Scientist: The target is a thioesterase domain-containing protein from Tistrella.

Target sequence: MSATGDAEAHDIAGLDGLAQLQAYIDGGRSLSPIAETLGFRLARIEAGEAEIVAEPGPHVLNGMGVAHGGYMATLLDAAVACAIHSLMPAGVGSTTVELKVNMVRALPVTVSPVRAIGRAIHTGRMLGTAEGRLIGPDGTLYAHATTTCAVLHPRK

Starting minibinder sequence: DKNIETEEWYSYDDSGHEIDITATLDKKTGIANLKIEYKGESYYMKYSLKEFMANRISIAQQAVLFILSLQ

Modelled complex:
């Protein structure tokens, strides 16, 4: 998953990745249509670290009445992608090639808010990698992830 | 030709092979033609110019994902 949408990035396209993400936070902008649909937001960004916050609700439940694994995976994907994007120079993008998620505890909707914290491991000319943790308000771990993103360079 | 513009990007696969992406934007026909070059092969995709201009980075990212899916 890309960290930001194309159409919404036009007014900030000249900024590096960290500044772009900070502008989304400062402007109260949704990162993407899926962020609006699932109800999550980027709450904090630093160089190589991102925090996604969400309040699970009935709209993300699986058939057993707990948060869907895909919902947890989406929160983690956003966190790790943003962490990598925050290290990209202006004009450079990244796109998720691999996301591995381990769901280690069922997440009831009474656990709120939840935070997905992404941290970049490596960013280079070809690849970015990051890891993420999905935690509840008391720090309990519900899922964790690793990701690899391909780096996309403009030619000019 | 004043009605034709190009935009280019590049990326790499896991082995370091370059993926070259060229968009040729034809203002007269309203068509954007995307050419992807990878390991001596060419792949082509076509978009309306309006769609391309609204989604250009996402389209380039999807081109990279397409190439990587061939592995």
């Amino acid at each position: 998953m890309s960290a930001t949408g194309d159409a919404e990035a036009h007014d900030i396209a000249g900024l590096d990745g960290l500044a772009q993400l900070q502008a989304y936070i400062d402007g109260g902008r949704s990162l993407s249509p899926i962020a609006e649909t699932l109800g999550f937001r980027l709450a904090r960004i630093e160089a190589g670290e991102a925090e996604i916050v969400a309040e699970p609700g009935p709209h993300v439940l699986n058939g057993m009445g707990v948060a869907h694994g895909g919902y947890m995976a989406t929160l983690l994907d956003a966190a790790v992608a943003c962490a990598i994007h925050s290290l990209m120079p202006a004009g450079v993008g990244s796109t998720t090639v691999e996301l591995k998620v381990n769901m280690v505890r069922a997440l009831p909707v009474t656990v709120s808010p939840v935070r997905a914290i992404g941290r970049a491991i490596h960013t280079g000319r070809m690849l970015g990698t990051a890891e993420g943790r999905l935690i509840g308000p008391d720090g309990t771990l519900y899922a964790h992830a690793t990701t690899t993103c391909a780096v996309l360079h403009p030619r000019k | 030709d004043k009605n034709i513009e190009t935009e280019e990007w590049y990326s790499y696969d896991d082995s370091g092979h370059e993926i070259d992406i060229t968009a040729t934007l034809d203002k007269k026909t309203g068509i954007a033609n995307l050419k992807i070059e990878y390991k001596g092969e060419s792949y082509y995709m076509k978009y309306s110019l309006k769609e391309f201009m609204a989604n250009r980075i996402s389209i380039a990212q999807q081109a990279v994902l397409f190439i990587l899916s061939l592995q």

Every structure and binding outcome here is computed, and nothing is measured.

What does Ile59Trp/Leu68Pro do to the starting binder?

Colleague: It is predicted to bind worse. In the binder's helix, Ile59 has no stable contact, while Leu68 rests against target Val97. The variant cannot be placed reliably. Proline may disrupt the helix, though the tryptophan could also contribute. The start remains the current lead.

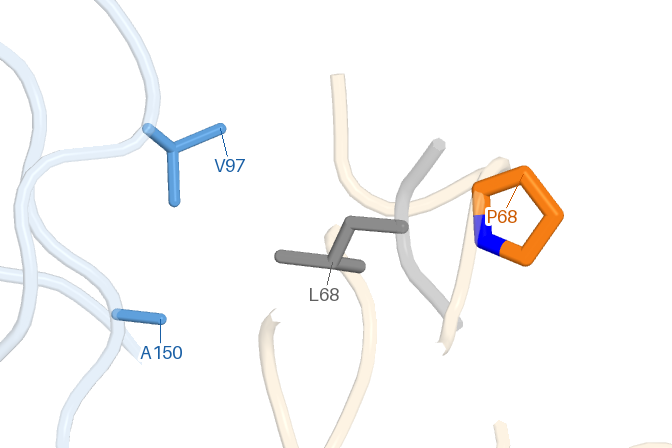
Leu68Pro is overlaid on the earlier pose near target Val97 and Ala150, with the old side chain gray, the new one orange and target residues blue. These views use one predicted model apiece and draw its polar contacts as dashes; a bond that most other predictions lack is treated as absent in the text.

Scientist: What about Glu18Leu/Gln61Tyr?

Colleague: Computed binding goes down, and the binding geometry becomes uncertain. In the lead, Glu18 on the second strand forms a salt bridge with target Arg155, which leucine cannot do. Helix residue Gln61 hydrogen-bonds to target Ser2 and the Ser94 backbone and lies against Thr95, a spot that may not suit a bulky ring.

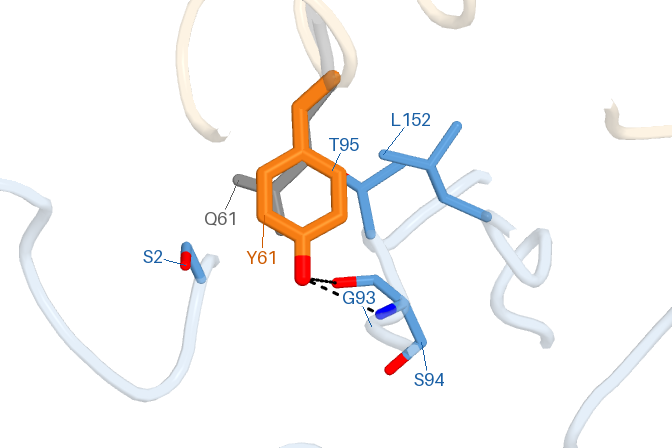
Gln61Tyr is shown with target Ser2, Ser94 and Thr95.

Scientist: And Tyr12Glu/Gly16Asp?

Colleague: The modelled interface deteriorates, leaving no dependable placement. Tyr12, on the binder's first strand, hydrogen-bonds to target Arg125 and lies against it and Met126, while second-strand Gly16 only grazes Met126. Acids near an arginine look attractive, but may be poor replacements beside the nonpolar methionine.

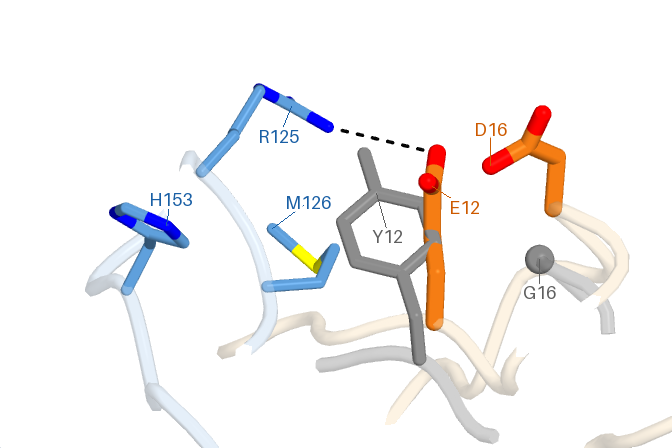
Tyr12Glu/Gly16Asp is shown with target Arg125, Met126 and His153.

Scientist: How does Gln61Lys fare?

Colleague: It is predicted to bind better and becomes the current lead. Lysine keeps the contacts with target Thr95 and the Ser94 backbone, trading the Ser2 hydrogen bond for a salt bridge with target Glu8. That charge pair probably outweighs the losses, which include binder Ser58's backbone hydrogen bond to target Asp6.

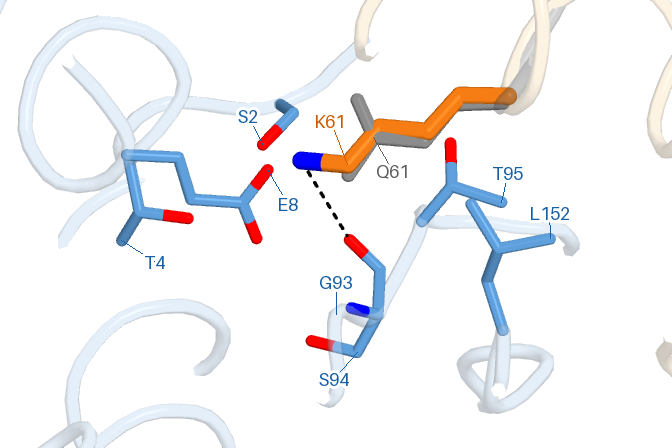
Gln61Lys is shown with target Ser2, Glu8, Ser94 and Thr95.

Scientist: What happens with Lys61Arg?

Colleague: Computed binding falls. Arginine still meets target Thr95, but bonds with Ser2 and Asp6 instead of Glu8 and Ser94, and binder Ser58 regains contact with Asp6. Positive charge alone seems insufficient, and lysine's smaller tip may fit the more useful partners.

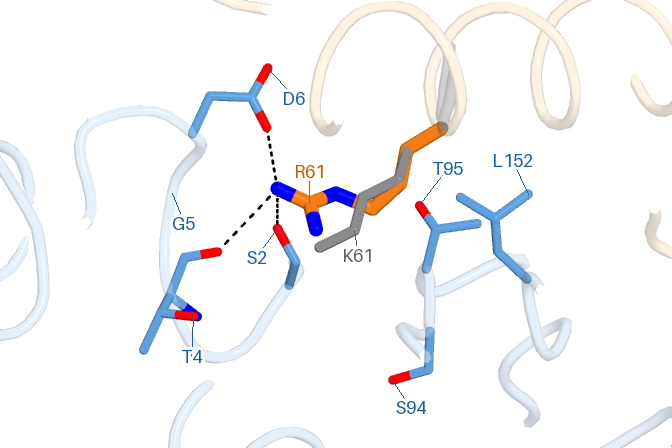
Lys61Arg is shown with target Ser2, Asp6 and Thr95.

Scientist: What does Tyr10Gln/Gly16Tyr give?

Colleague: A design predicted to bind far worse, with no trustworthy arrangement on the target. The lead's Tyr10, on the first strand, pairs its backbone with target His153 and nestles against His153 and Arg155. Removing that ring could weaken the anchoring, while replacing binder Gly16 could crowd target Met126.

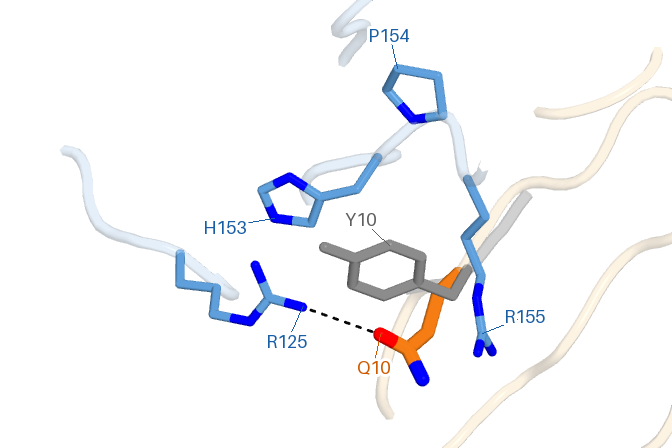
Tyr10Gln is shown with target Arg125, His153 and Arg155.

Scientist: And the step with Tyr12Glu/Ala60Leu?

Colleague: The modelled interface deteriorates sharply, and the new contacts cannot be read reliably. The binder gives up its ring against target Arg125 and Met126. Helix residue Ala60 just brushes target Leu152, so leucine might lack room there, but the two effects cannot be separated.

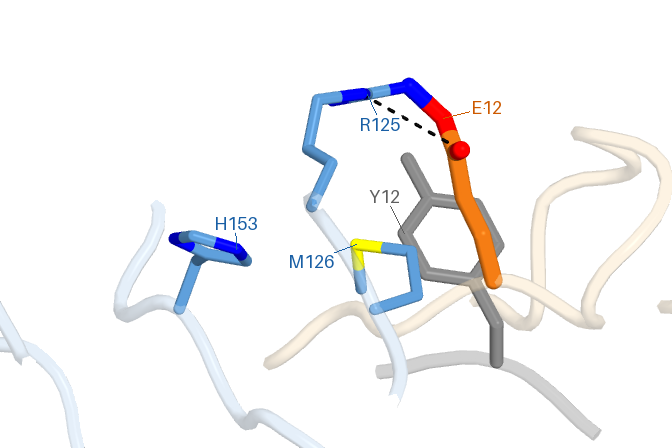
Tyr12Glu is shown with target Arg125, Met126 and His153.

Scientist: What about Asp20Lys?

Colleague: Computed binding drops steeply, and no convincing complex emerges. Asp20, on the binder's second strand, joins Glu18 in forming salt bridges with target Arg155. Reversing its charge presumably turns attraction into repulsion, and here the loss belongs to a single substitution.

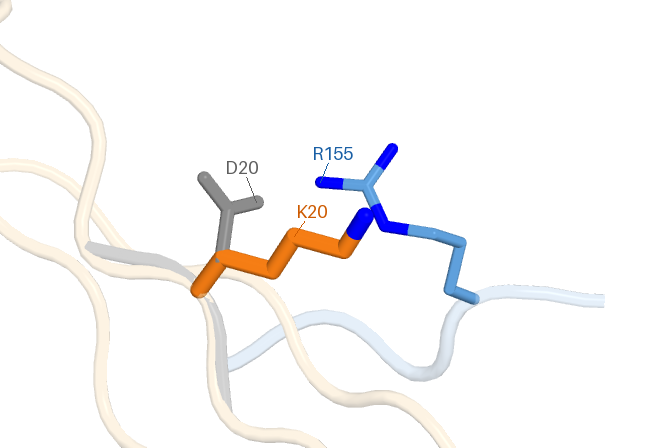
Asp20Lys is overlaid on the earlier pose beside target Arg155.

Scientist: How does Asp14Leu/Ile57Met compare?

Colleague: The modelled interface improves, and both substitutions join the current lead. Binder loop residue Asp14 has no lasting partner, whereas leucine there meets target Leu127. In the helix, Ile57 only skims target Glu8 and Leu152, while methionine settles against that Glu8. Binder Tyr10 also gains a hydrogen bond to target Arg125. Added nonpolar contact at either position could explain the gain.

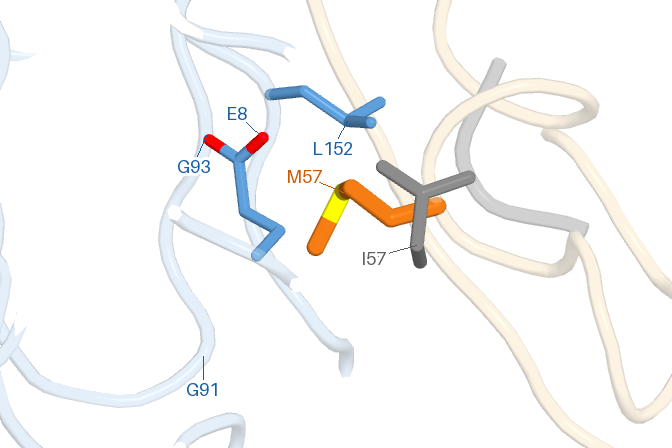
Ile57Met is shown with target Glu8, Gly93 and Leu152.

Scientist: What comes of Trp9Phe/Lys61Gln?

Colleague: It is predicted to bind much worse, and its position on the target is unresolved. The lead's first-strand Trp9 spans target Leu152, His153 and Pro154, a surface that a smaller ring probably covers less well. Glutamine also lacks the charge for Lys61's salt bridge with target Glu8.

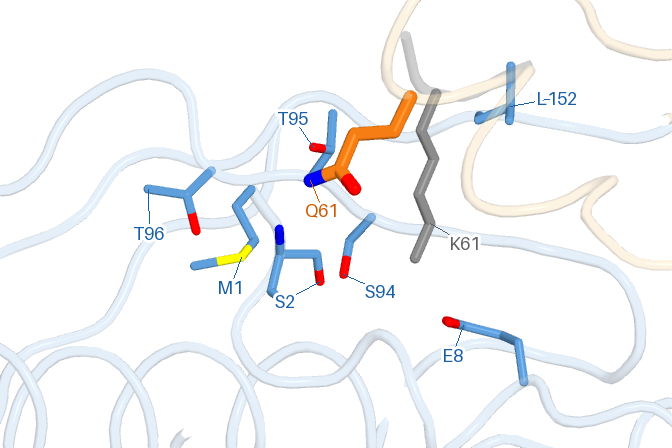
Lys61Gln is overlaid on the earlier pose near target Glu8, Ser94 and Thr95.

Scientist: And Glu8Gln/Tyr12Leu, on the binder's first strand?

Colleague: Computed binding goes down. Gln8 keeps the backbone pairing with target Arg155, and Leu12 still touches target Arg125 and Met126, so local contacts do not explain it. The losses lie in the binder's helix, where Met57 and Lys61 part from target Glu8, and Leu68 from target Val97.

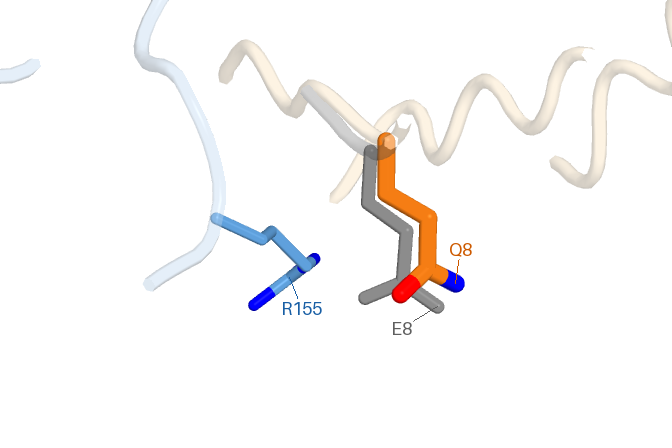
Binder substitution Glu8Gln is shown with target Arg155.

Scientist: What does Tyr10Phe/Lys61Arg do?

Colleague: The modelled interface deteriorates badly, with no reliable docking. Phenylalanine lacks the hydroxyl that binder Tyr10 can offer target Arg125. Arginine at binder position 61 is already unfavorable alone, so this step cannot tell us the hydroxyl's worth.

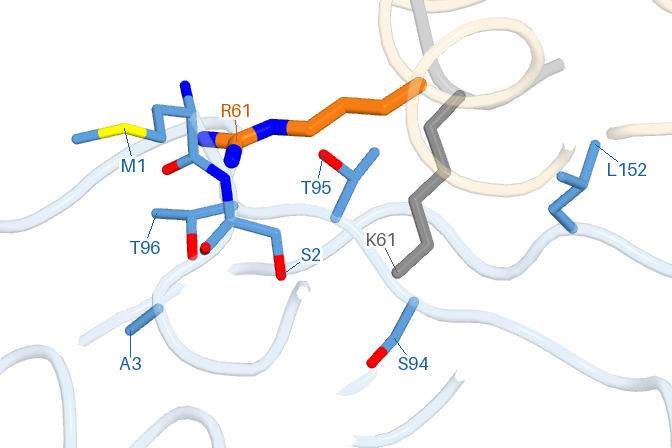
Lys61Arg is overlaid on the earlier pose near target Ser2, Ser94 and Thr95.

Scientist: What about Tyr10Gln by itself?

Colleague: That is predicted to bind worse. Glutamine retains the hydrogen bonds to target Arg125 and the His153 backbone and still touches Arg155, but loses the ring's packing against Arg125 and His153. Binder Glu18 also loses its bridge to Arg155. New helix contacts with target Gly93 and Leu152 do not compensate, suggesting that tyrosine's shape matters.

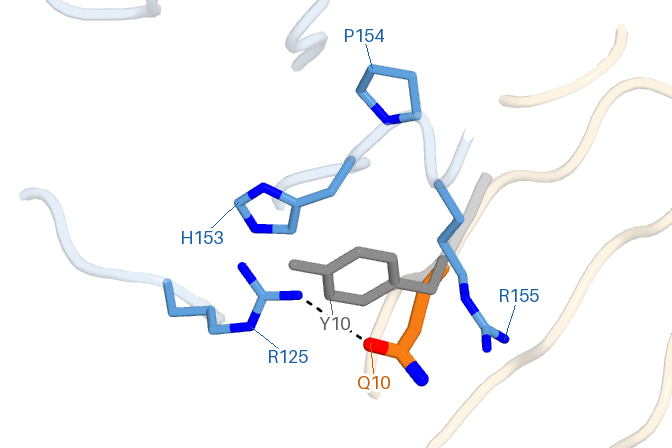
Tyr10Gln is shown with target Arg125, His153, Pro154 and Arg155.

Scientist: How does Leu65Gln/Leu68Tyr fare?

Colleague: Computed binding goes up, making this the current lead. In the binder's helix, Leu65 simply leans on target Thr95, whereas glutamine hydrogen-bonds to Thr95 and the Thr96 backbone. Tyr68 keeps leucine's contact with target Val97 and extends to Ala150. Binder Val64 now meets Thr95, although Tyr12 leaves target Arg125. The pair plausibly matches both the polar and the nonpolar parts of these target strands.

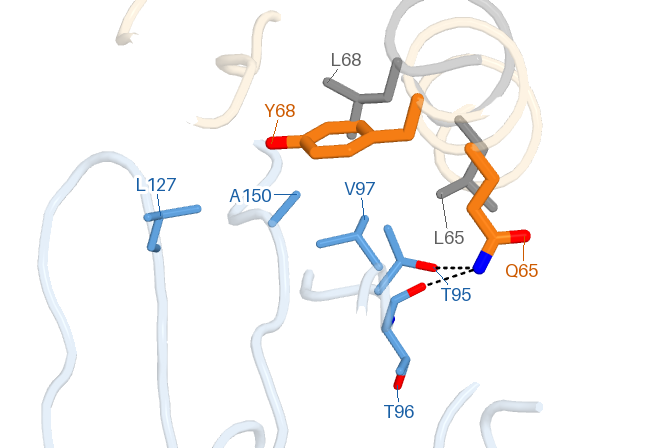
Leu65Gln/Leu68Tyr is shown with target Thr95, Thr96, Val97 and Ala150.

Scientist: And Tyr10Trp/Gln65Glu?

Colleague: Predicted binding is far worse. Trp10 keeps the backbone pairing with target His153 and reaches Pro154, but loses Arg125, which binder Tyr12 now touches again. Glu65 bonds to target Thr95 but no longer to the Thr96 backbone, perhaps because glutamate lacks glutamine's hydrogen-bond donor. Either substitution could dominate.

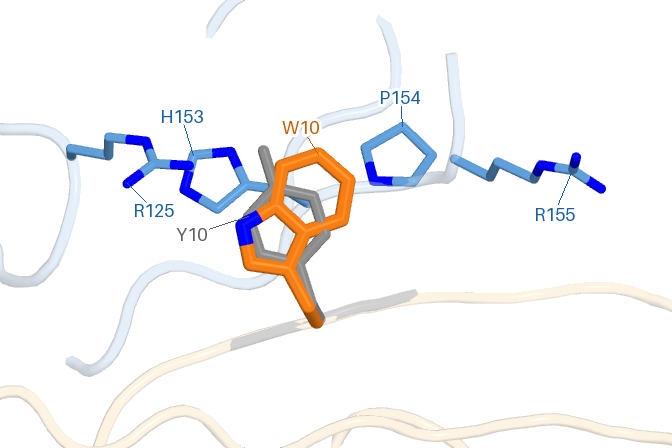
Tyr10Trp is shown with target Arg125, His153 and Pro154.

Scientist: What happens with Ser11Phe/Tyr12Trp?

Colleague: The modelled interface deteriorates greatly. On the binder's first strand, Phe11 still touches target Leu152 but loses serine's hydrogen bond to the Val151 backbone. Trp12 adds target Arg125 and His153 to the existing Met126 contact. The missing bond or the added bulk may outweigh that wider coverage.

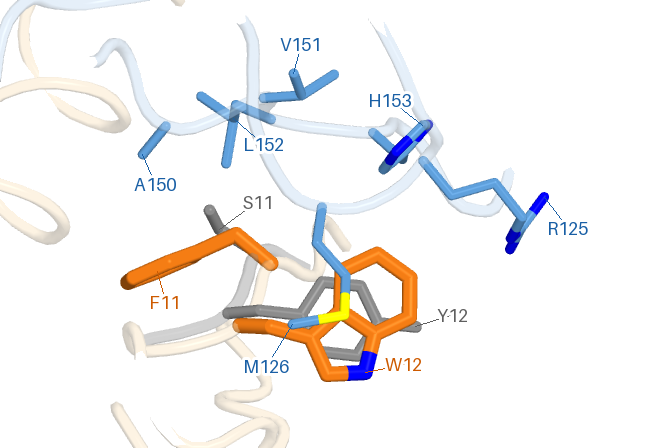
Ser11Phe/Tyr12Trp is shown with target Arg125, Met126, Val151 and Leu152.

Scientist: What does Met53Glu/Tyr68Leu give?

Colleague: Lower computed binding. Leu68 holds on to target Val97 but no longer reaches Ala150. Binder helix residue Met53 has no persistent contact, and glutamate there merely brushes target His10. The shorter reach at 68 is a plausible cause, though this step does not isolate it.

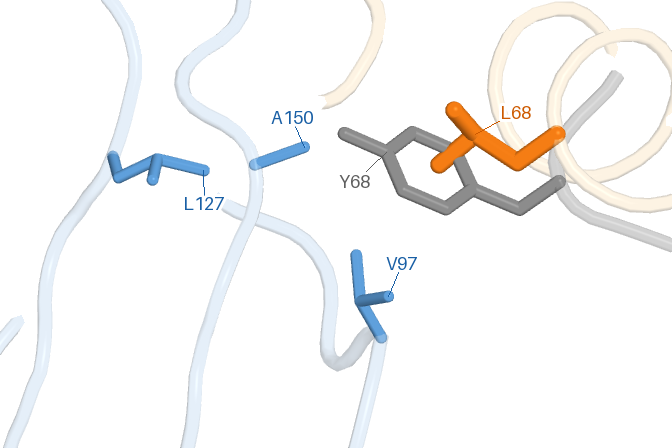
Tyr68Leu is shown with target Val97, Leu127 and Ala150.

Scientist: And Tyr12Glu/Met53Arg?

Colleague: This variant is predicted to bind worse. Glu12 touches target Met126 as tyrosine does, and Arg53 makes only glancing contact with target His10. Binder Tyr10 and Met57 even gain contacts with target Met126 and Gly93, respectively, so the contacts offer no clear explanation.

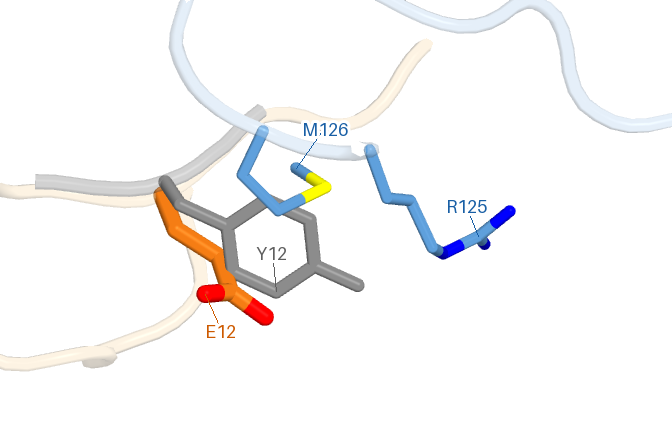
Tyr12Glu is shown with target Arg125 and Met126.

Scientist: How about Asp20Glu/Arg56His?

Colleague: Computed binding declines. Binder Asp20's salt bridge with target Arg155 dwindles to a marginal contact with glutamate, while helix position 56 has no consistent target partner before or after. This suggests that length matters at 20 as well as charge, although histidine could act indirectly.

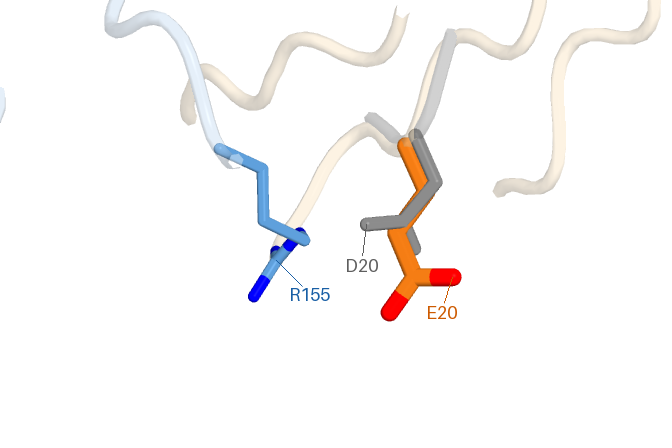
Asp20Glu is shown with target Arg155.

Scientist: Which design ranks highest overall?

Colleague: The one carrying Asp14Leu/Ile57Met/Gln61Lys/Leu65Gln/Leu68Tyr. It is predicted to bind far better than the start, and its interface is modelled with confidence.

Its sequence is: DKNIETEEWYSYDLSGHEIDITATLDKKTGIANLKIEYKGESYYMKYSLKEFMANRMSIAKQAVQFIYSLQ

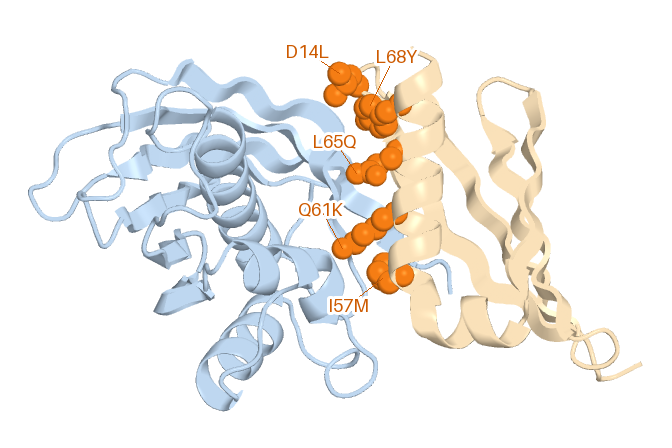
The final complex shows the target in pale blue and the binder in pale orange, with side chains that differ from the start as orange spheres.

Scientist: So what does this target want from a binder?

Colleague: The predictions favor a strand running along target residues 151 to 155, paired through the backbones of binder Glu8 and Tyr10. On that strand they favor Trp9 over target Leu152 to Pro154, tyrosine at 10 against target Arg125, His153 and Arg155, a small hydrogen-bonding Ser11, and Tyr12 beside target Met126. Nearby, nonpolar Leu14 meets target Leu127, and acidic Glu18 and Asp20 hold target Arg155.

On the binder's helix, they favor lysine at 61 for target Glu8 and Ser94, a neutral amide at 65 for target Thr95 and Thr96, and tyrosine at 68 across target Val97 and Ala150, with Val64 supporting the Thr95 contact. Met57 is carried along, but is not among the final interface's main contacts.

The clearest things to avoid, from single substitutions, are lysine at 20, arginine at 61 and glutamine at 10. Paired substitutions argue more tentatively against proline in the helix, bulk at 11, glutamate at 20 or 65, and replacing Trp9 or Tyr12. Throughout, the predictions favor side chains of fitting length and shape over those that merely keep a charge or add size.